# An antibody Fv against a charged helix of 5-carboxymethyl-2-hydroxymuconate isomerase

A helical surface that mixes long, charged side chains with small nonpolar ones poses an awkward problem. A binder must cover the nonpolar parts while compensating any charge it takes out of water. Here that surface, with the loop and strand just beyond it, belonged to 5-carboxymethyl-2-hydroxymuconate isomerase from Holophagaceae, and the binder was an antibody Fv.

Target sequence: MPHTTLEYTPTIAEQPDFQAFWEQLHRFLSEDCPFHLKDIKSRAYRCDEFRMAGGARDLAFVHLTILVLEGRDEATLTKVGQGALDLLKAHFARSLETLQADLTVEVRGMRKDCYFKATSVKAP

Starting Fv: VH: EVQLQQSGPELVRPGASMKISCKASGYTFLVYSMNWVKQSHGKNLEWIGLIWPSAGVASYNQKFKGKATLTVDKSSSTAYMELLSLTSEDSAVYYCARSAYSSGGYRGLAYWGQGTTLTVSS VL: QAVVTQESALTTSPGETVTLTCRSSTGAITEEKYVNWVQEKPDHLFTGLIGGTSNRVPGVPARFSGSLIGDKAALTITGAQTEDEAIYFCALRYKDFSVFGGGTKLTVL

Nothing was measured at the bench: all structures and effects on binding are model predictions. Numbering runs sequentially along each chain, without an antibody numbering scheme. Fv residues are labelled heavy or light, and each trial made one substitution in the parent, meaning the best design up to that point.

## The contacts around target Arg94 and Lys89

The first trial was heavy Trp52→Tyr, in CDR-H2, where the indole had rested against target Ala93 and Arg94. This was expected to enhance affinity greatly, and the variant became the parent. Tyrosine covered the same residues, while the backbone of heavy Ser33 gained a hydrogen bond to target Glu97 and heavy Ser54 lost its bond to the backbone of target Ala90. The smaller ring may have let the loops settle more comfortably against the helix.

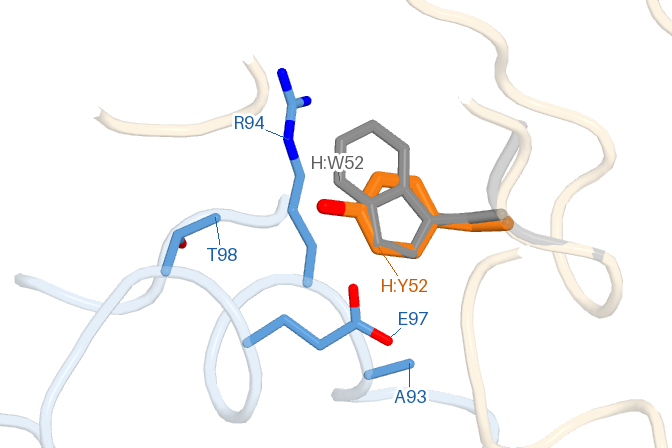
Heavy Trp52→Tyr beside target Ala93, Arg94, Glu97 and Thr98, with the old side chain gray, the new one orange and target residues blue. These views use one predicted model apiece and draw its polar contacts as dashes; the discussion ignores those that don't recur across predictions.

Light Asp96→Ser, in CDR-L3, replaced a carboxylate that had formed a salt bridge with target Arg94. The variant scored far below the parent in the prediction. It could not be placed reliably on the target, so its contacts were unknown, but a short, neutral hydroxyl was presumably a poor partner for the arginine.

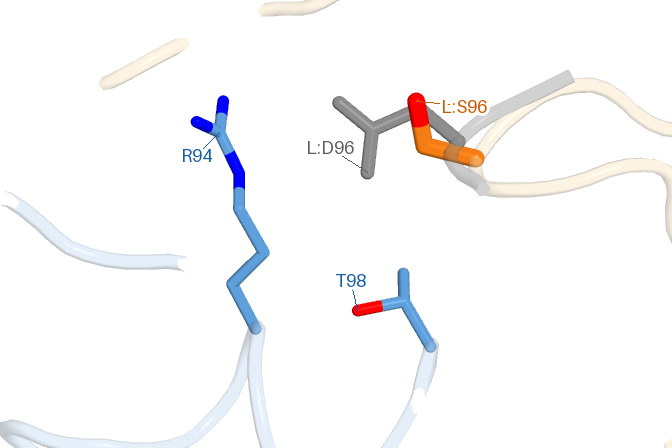
Light Asp96→Ser, with target Arg94 and Thr98.

In CDR-H1, heavy Val31→Arg changed a side chain that had leaned on target Lys89. The substitution was predicted to be severely damaging, and no dependable binding geometry emerged. Putting a positive charge beside the lysine, where there had been a nonpolar contact, was a plausible cause.

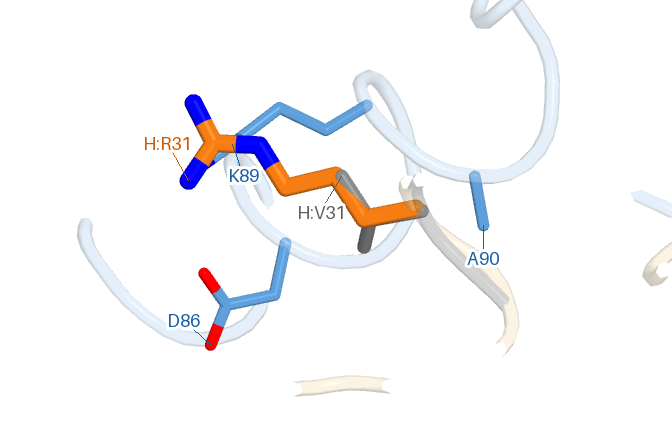
Heavy Val31→Arg, overlaid on the earlier design's pose, near target Asp86, Lys89 and Ala90.

## The neighbors of target Glu97

Light Arg93→Leu exchanged the CDR-L3 residue that had been salt-bridged to target Glu97. This was computed to be highly unfavorable, and the arrangement of the complex became uncertain. Leucine offers neither charge nor a hydrogen-bond donor, so it probably left the glutamate enclosed without adequate compensation.

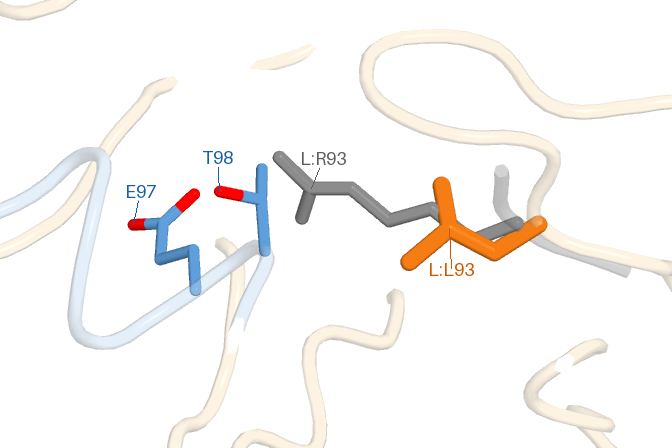
Light Arg93→Leu, superposed on the earlier design's pose, with target Glu97 and Thr98.

Heavy Ser33→Leu approached the same glutamate from CDR-H1, where serine had hydrogen-bonded to it through both side chain and backbone. A large reduction in affinity was expected, with no trustworthy model of the complex. Leucine lacks the hydroxyl, and its bulk may also have disturbed the close approach needed for the backbone bond.

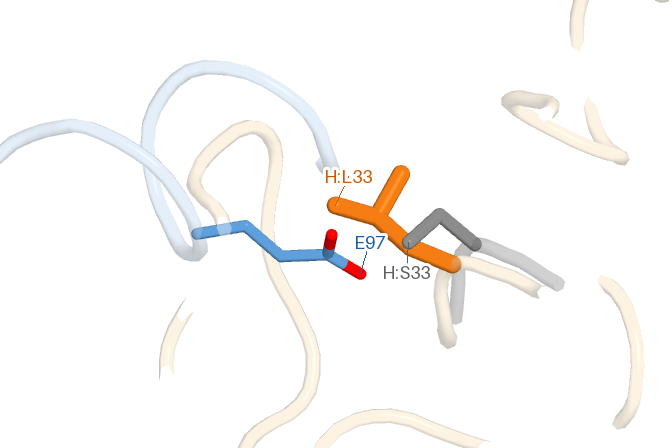
Heavy Ser33→Leu, laid over the earlier design's pose, beside target Glu97.

Heavy Tyr101→Ala removed a CDR-H3 ring that had lain against target Leu96 and Glu97. In the model this variant scored well below the parent, and its placement was doubtful. A methyl group probably could not supply the broad surface that had covered the leucine and the glutamate's aliphatic stem.

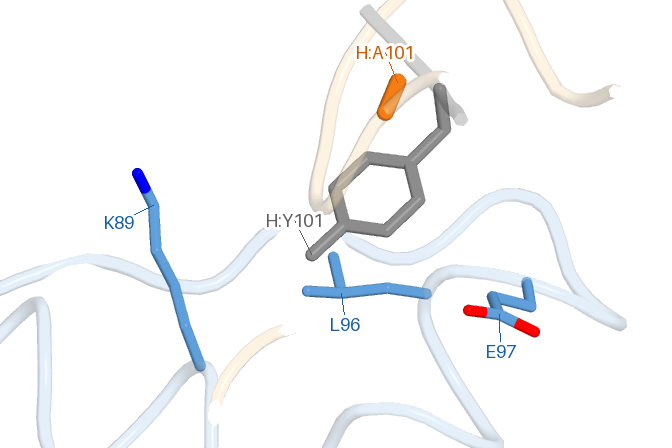
Heavy Tyr101→Ala, with target Lys89, Leu96 and Glu97.

## The helix face and the backbone at its end

Heavy Tyr52→Asp returned to the ring lying over target Ala93 and Arg94. The change was predicted to be very damaging and yielded no convincing pose. Although aspartate might in principle pair with the arginine, it likely gave up too much packing surface, and it may have brought negative charge too near target Glu97.

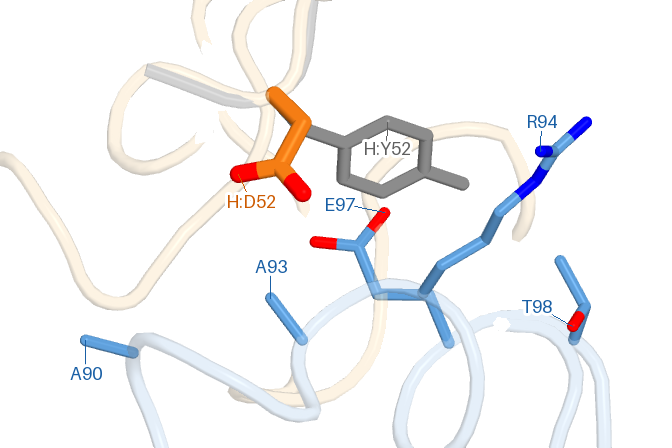
Heavy Tyr52→Asp, overlaid on the earlier design's pose, with target Ala90, Ala93, Arg94, Glu97 and Thr98.

Next came heavy Arg107→Met in CDR-H3. In the parent, this arginine had hydrogen-bonded to the backbone of target Leu96 and Leu99, where the helix gives way to a loop. The substitution was computed to be strongly unfavorable, leaving the binding mode unresolved. Carbonyls at the end of a helix often lack partners and suit a positively charged donor. Methionine has much of arginine's length but cannot donate such bonds, which probably explained the loss.

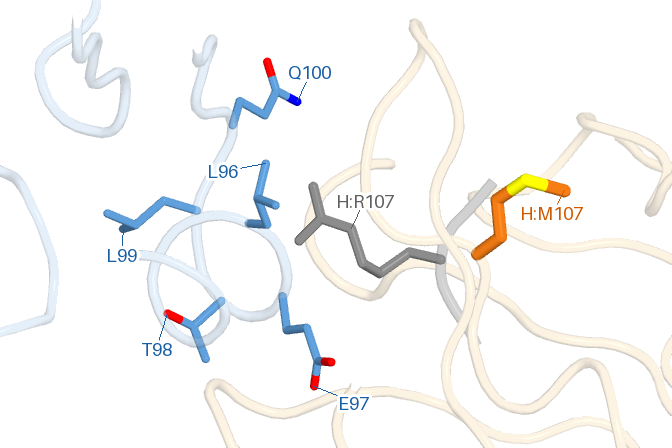
Heavy Arg107→Met, alongside target Leu96, Glu97, Thr98, Leu99 and Gln100.

## CDR-H3 and CDR-L1 at target Glu97 and Thr98

Heavy Ser99→Tyr altered a CDR-H3 residue that had both touched target Glu97 and hydrogen-bonded to it. It was predicted to be advantageous and was carried forward alongside heavy Tyr52. The tyrosine packed against the glutamate without the hydrogen bond. Perhaps the ring filled the space better, while heavy Ser33 and light Arg93 continued to satisfy the carboxylate.

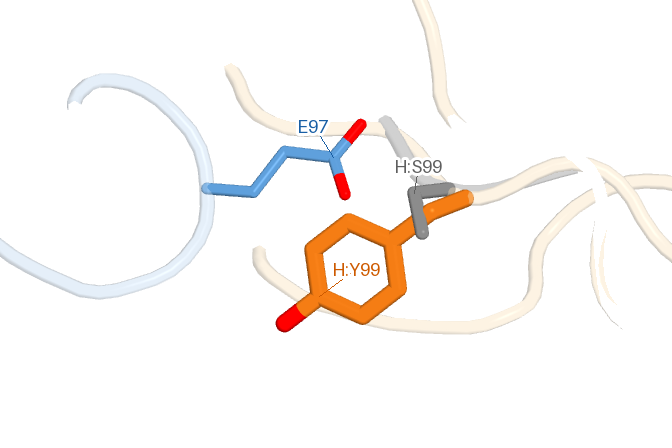
Heavy Ser99→Tyr, next to target Glu97.

Light Tyr34→Phe took the hydroxyl off a CDR-L1 ring that had contacted target Thr98. The change was predicted to be tolerated, with no clear gain, so the parent was retained. Phenylalanine kept the threonine contact, and light Asp96 gained packing against target Arg94. The hydroxyl apparently contributed little.

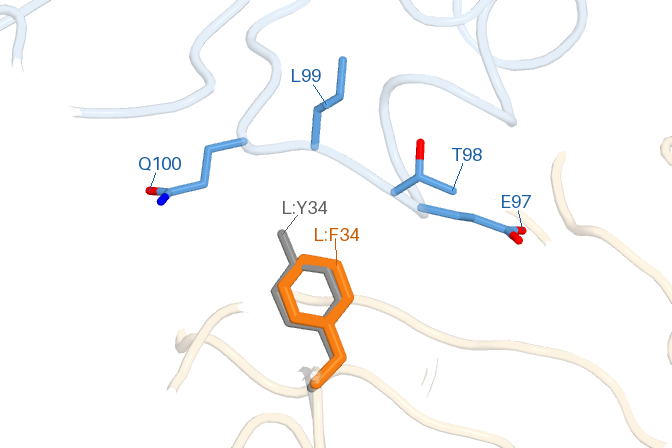
Light Tyr34→Phe, with target Glu97, Thr98, Leu99 and Gln100.

Light Tyr34→Thr removed the ring itself from beside target Thr98. This too was computed to be about neutral and was not adopted. The new threonine made no persistent contact with the target, and light Glu32 came close to the like-charged target Asp58. Together, the two variants suggested that the packing at light position 34 was dispensable.

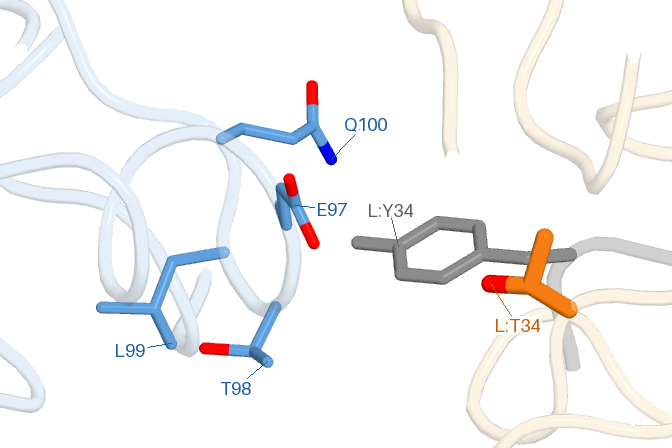
Light Tyr34→Thr, shown with target Glu97, Thr98, Leu99 and Gln100.

Heavy Tyr99→Asn put an amide in place of the ring resting on target Glu97. Affinity was expected to be sharply reduced. Yet asparagine both packed against the glutamate and hydrogen-bonded to it, much as the original serine had, so the contacts alone did not explain the size of the loss. Across all three residues, a hydrogen bond from this position was no guide to the predicted outcome.

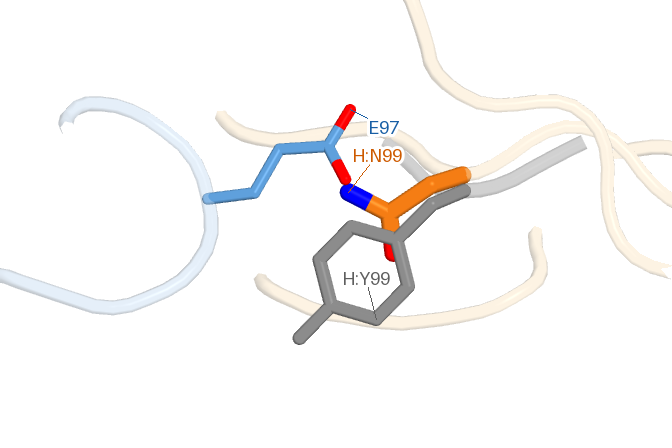
Heavy Tyr99→Asn, next to target Glu97.

## Along the helix, from target Asp86 to Glu97

Heavy Val31→Phe revisited the valine that had touched target Lys89. The variant scored above the parent in the prediction and took its place. Phenylalanine kept the lysine contact and extended to target Asp86 and Ala90, spanning a turn of the helix. Set beside the arginine trial, this suggested that extra size helped here when it came as a flat, uncharged surface.

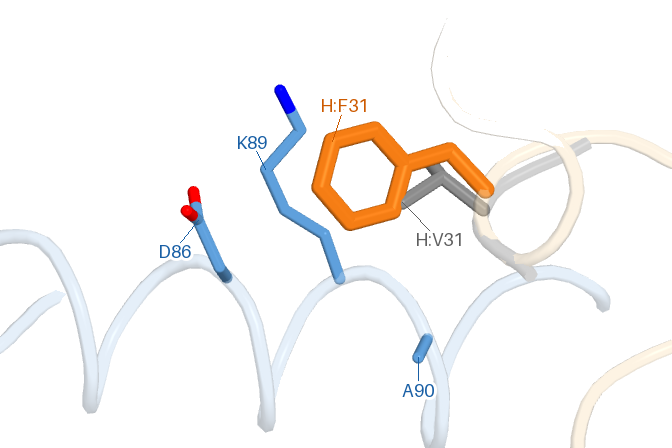
Heavy Val31→Phe, with target Asp86, Lys89 and Ala90.

Light Arg93→His again changed the salt-bridge partner of target Glu97. It was computed to be unfavorable, and the arginine stayed. Histidine held no stable contact with the target, and light Tyr34 lost its packing on target Thr98. Being shorter and mostly neutral, histidine probably shared leucine's inability to reach the carboxylate with a positive charge.

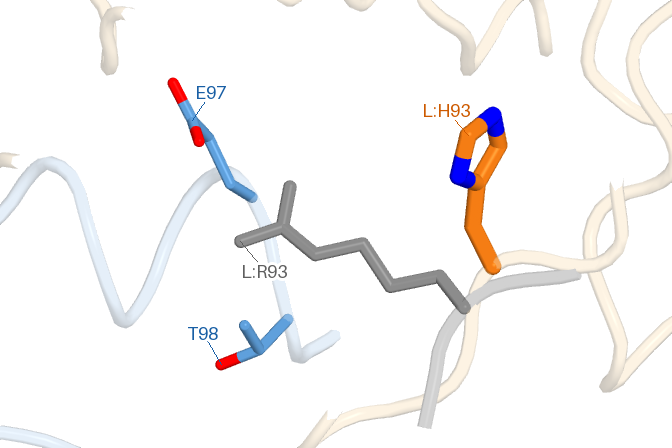
Light Arg93→His, with target Glu97 and Thr98.

Heavy Tyr52→Arg offered a long, basic side chain where the ring had covered target Ala93 and Arg94. This was expected to reduce affinity and was not kept. The arginine formed a salt bridge with target Glu97 and still packed on target Arg94, but it lost the alanine contact and sat close to Arg94's positive charge. The new ion pair apparently did not repay those costs. With either charge faring worse than tyrosine, the position seemed best suited to a neutral ring.

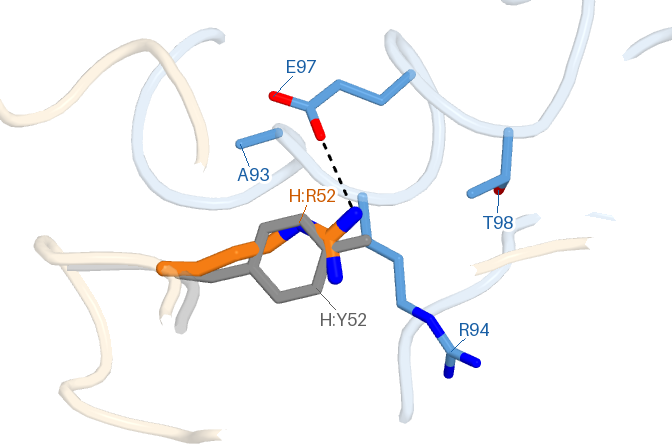
Heavy Tyr52→Arg, among target Ala93, Arg94, Glu97 and Thr98.

Heavy Ser54→Asn lengthened a CDR-H2 residue that had rested on target Ala90. The variant scored about level with the parent in the model, so serine remained. Asparagine preserved the alanine contact and added a hydrogen bond to target His91. That bond may have done little more than replace bonds to water.

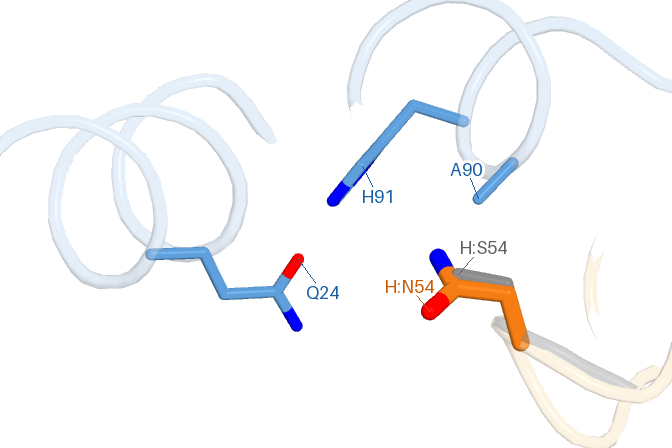
Heavy Ser54→Asn, near target Gln24, Ala90 and His91.

## The assembled interface

The best design combined heavy Trp52→Tyr, Ser99→Tyr and Val31→Phe with an unchanged light chain. It was predicted to bind far better than the starting Fv, and its interface was modelled with confidence.

Final Fv: VH: EVQLQQSGPELVRPGASMKISCKASGYTFLFYSMNWVKQSHGKNLEWIGLIYPSAGVASYNQKFKGKATLTVDKSSSTAYMELLSLTSEDSAVYYCARYAYSSGGYRGLAYWGQGTTLTVSS VL: QAVVTQESALTTSPGETVTLTCRSSTGAITEEKYVNWVQEKPDHLFTGLIGGTSNRVPGVPARFSGSLIGDKAALTITGAQTEDEAIYFCALRYKDFSVFGGGTKLTVL

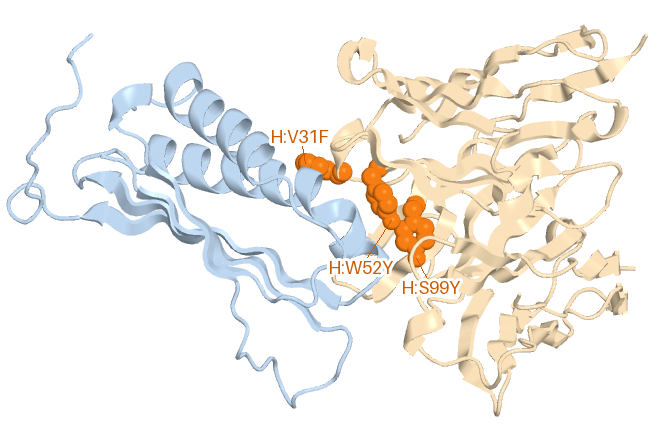
The whole final complex, with the target pale blue, the binder pale orange and side chains that differ from the start as orange spheres.

## What the site asks of a binder

The predictions favored a set of specific polar partners surrounded by aromatic packing. Target Glu97 was the center, served by the positive charge of light Arg93 and by the small, hydrogen-bonding heavy Ser33. Target Arg94 was best matched by the acidic light Asp96, and the backbone at the helix end by the donor groups of heavy Arg107. Every replacement tried at these positions was computed to be unfavorable.

Around them, the predictions favored rings on the heavy chain: Phe31 over target Asp86, Lys89 and Ala90; Tyr52, in preference to tryptophan, over target Ala93 and Arg94; Tyr99 against target Glu97; and Tyr101 across target Leu96 and Glu97. Light position 34 and heavy position 54 accepted the alternatives tried, with little predicted change.

The moves to avoid were removing the polar partners, shrinking those heavy-chain rings to small side chains, and introducing charge at heavy positions 31 or 52. An added hydrogen bond or salt bridge was not enough to improve predicted affinity, particularly when it cost an aromatic contact with the helix.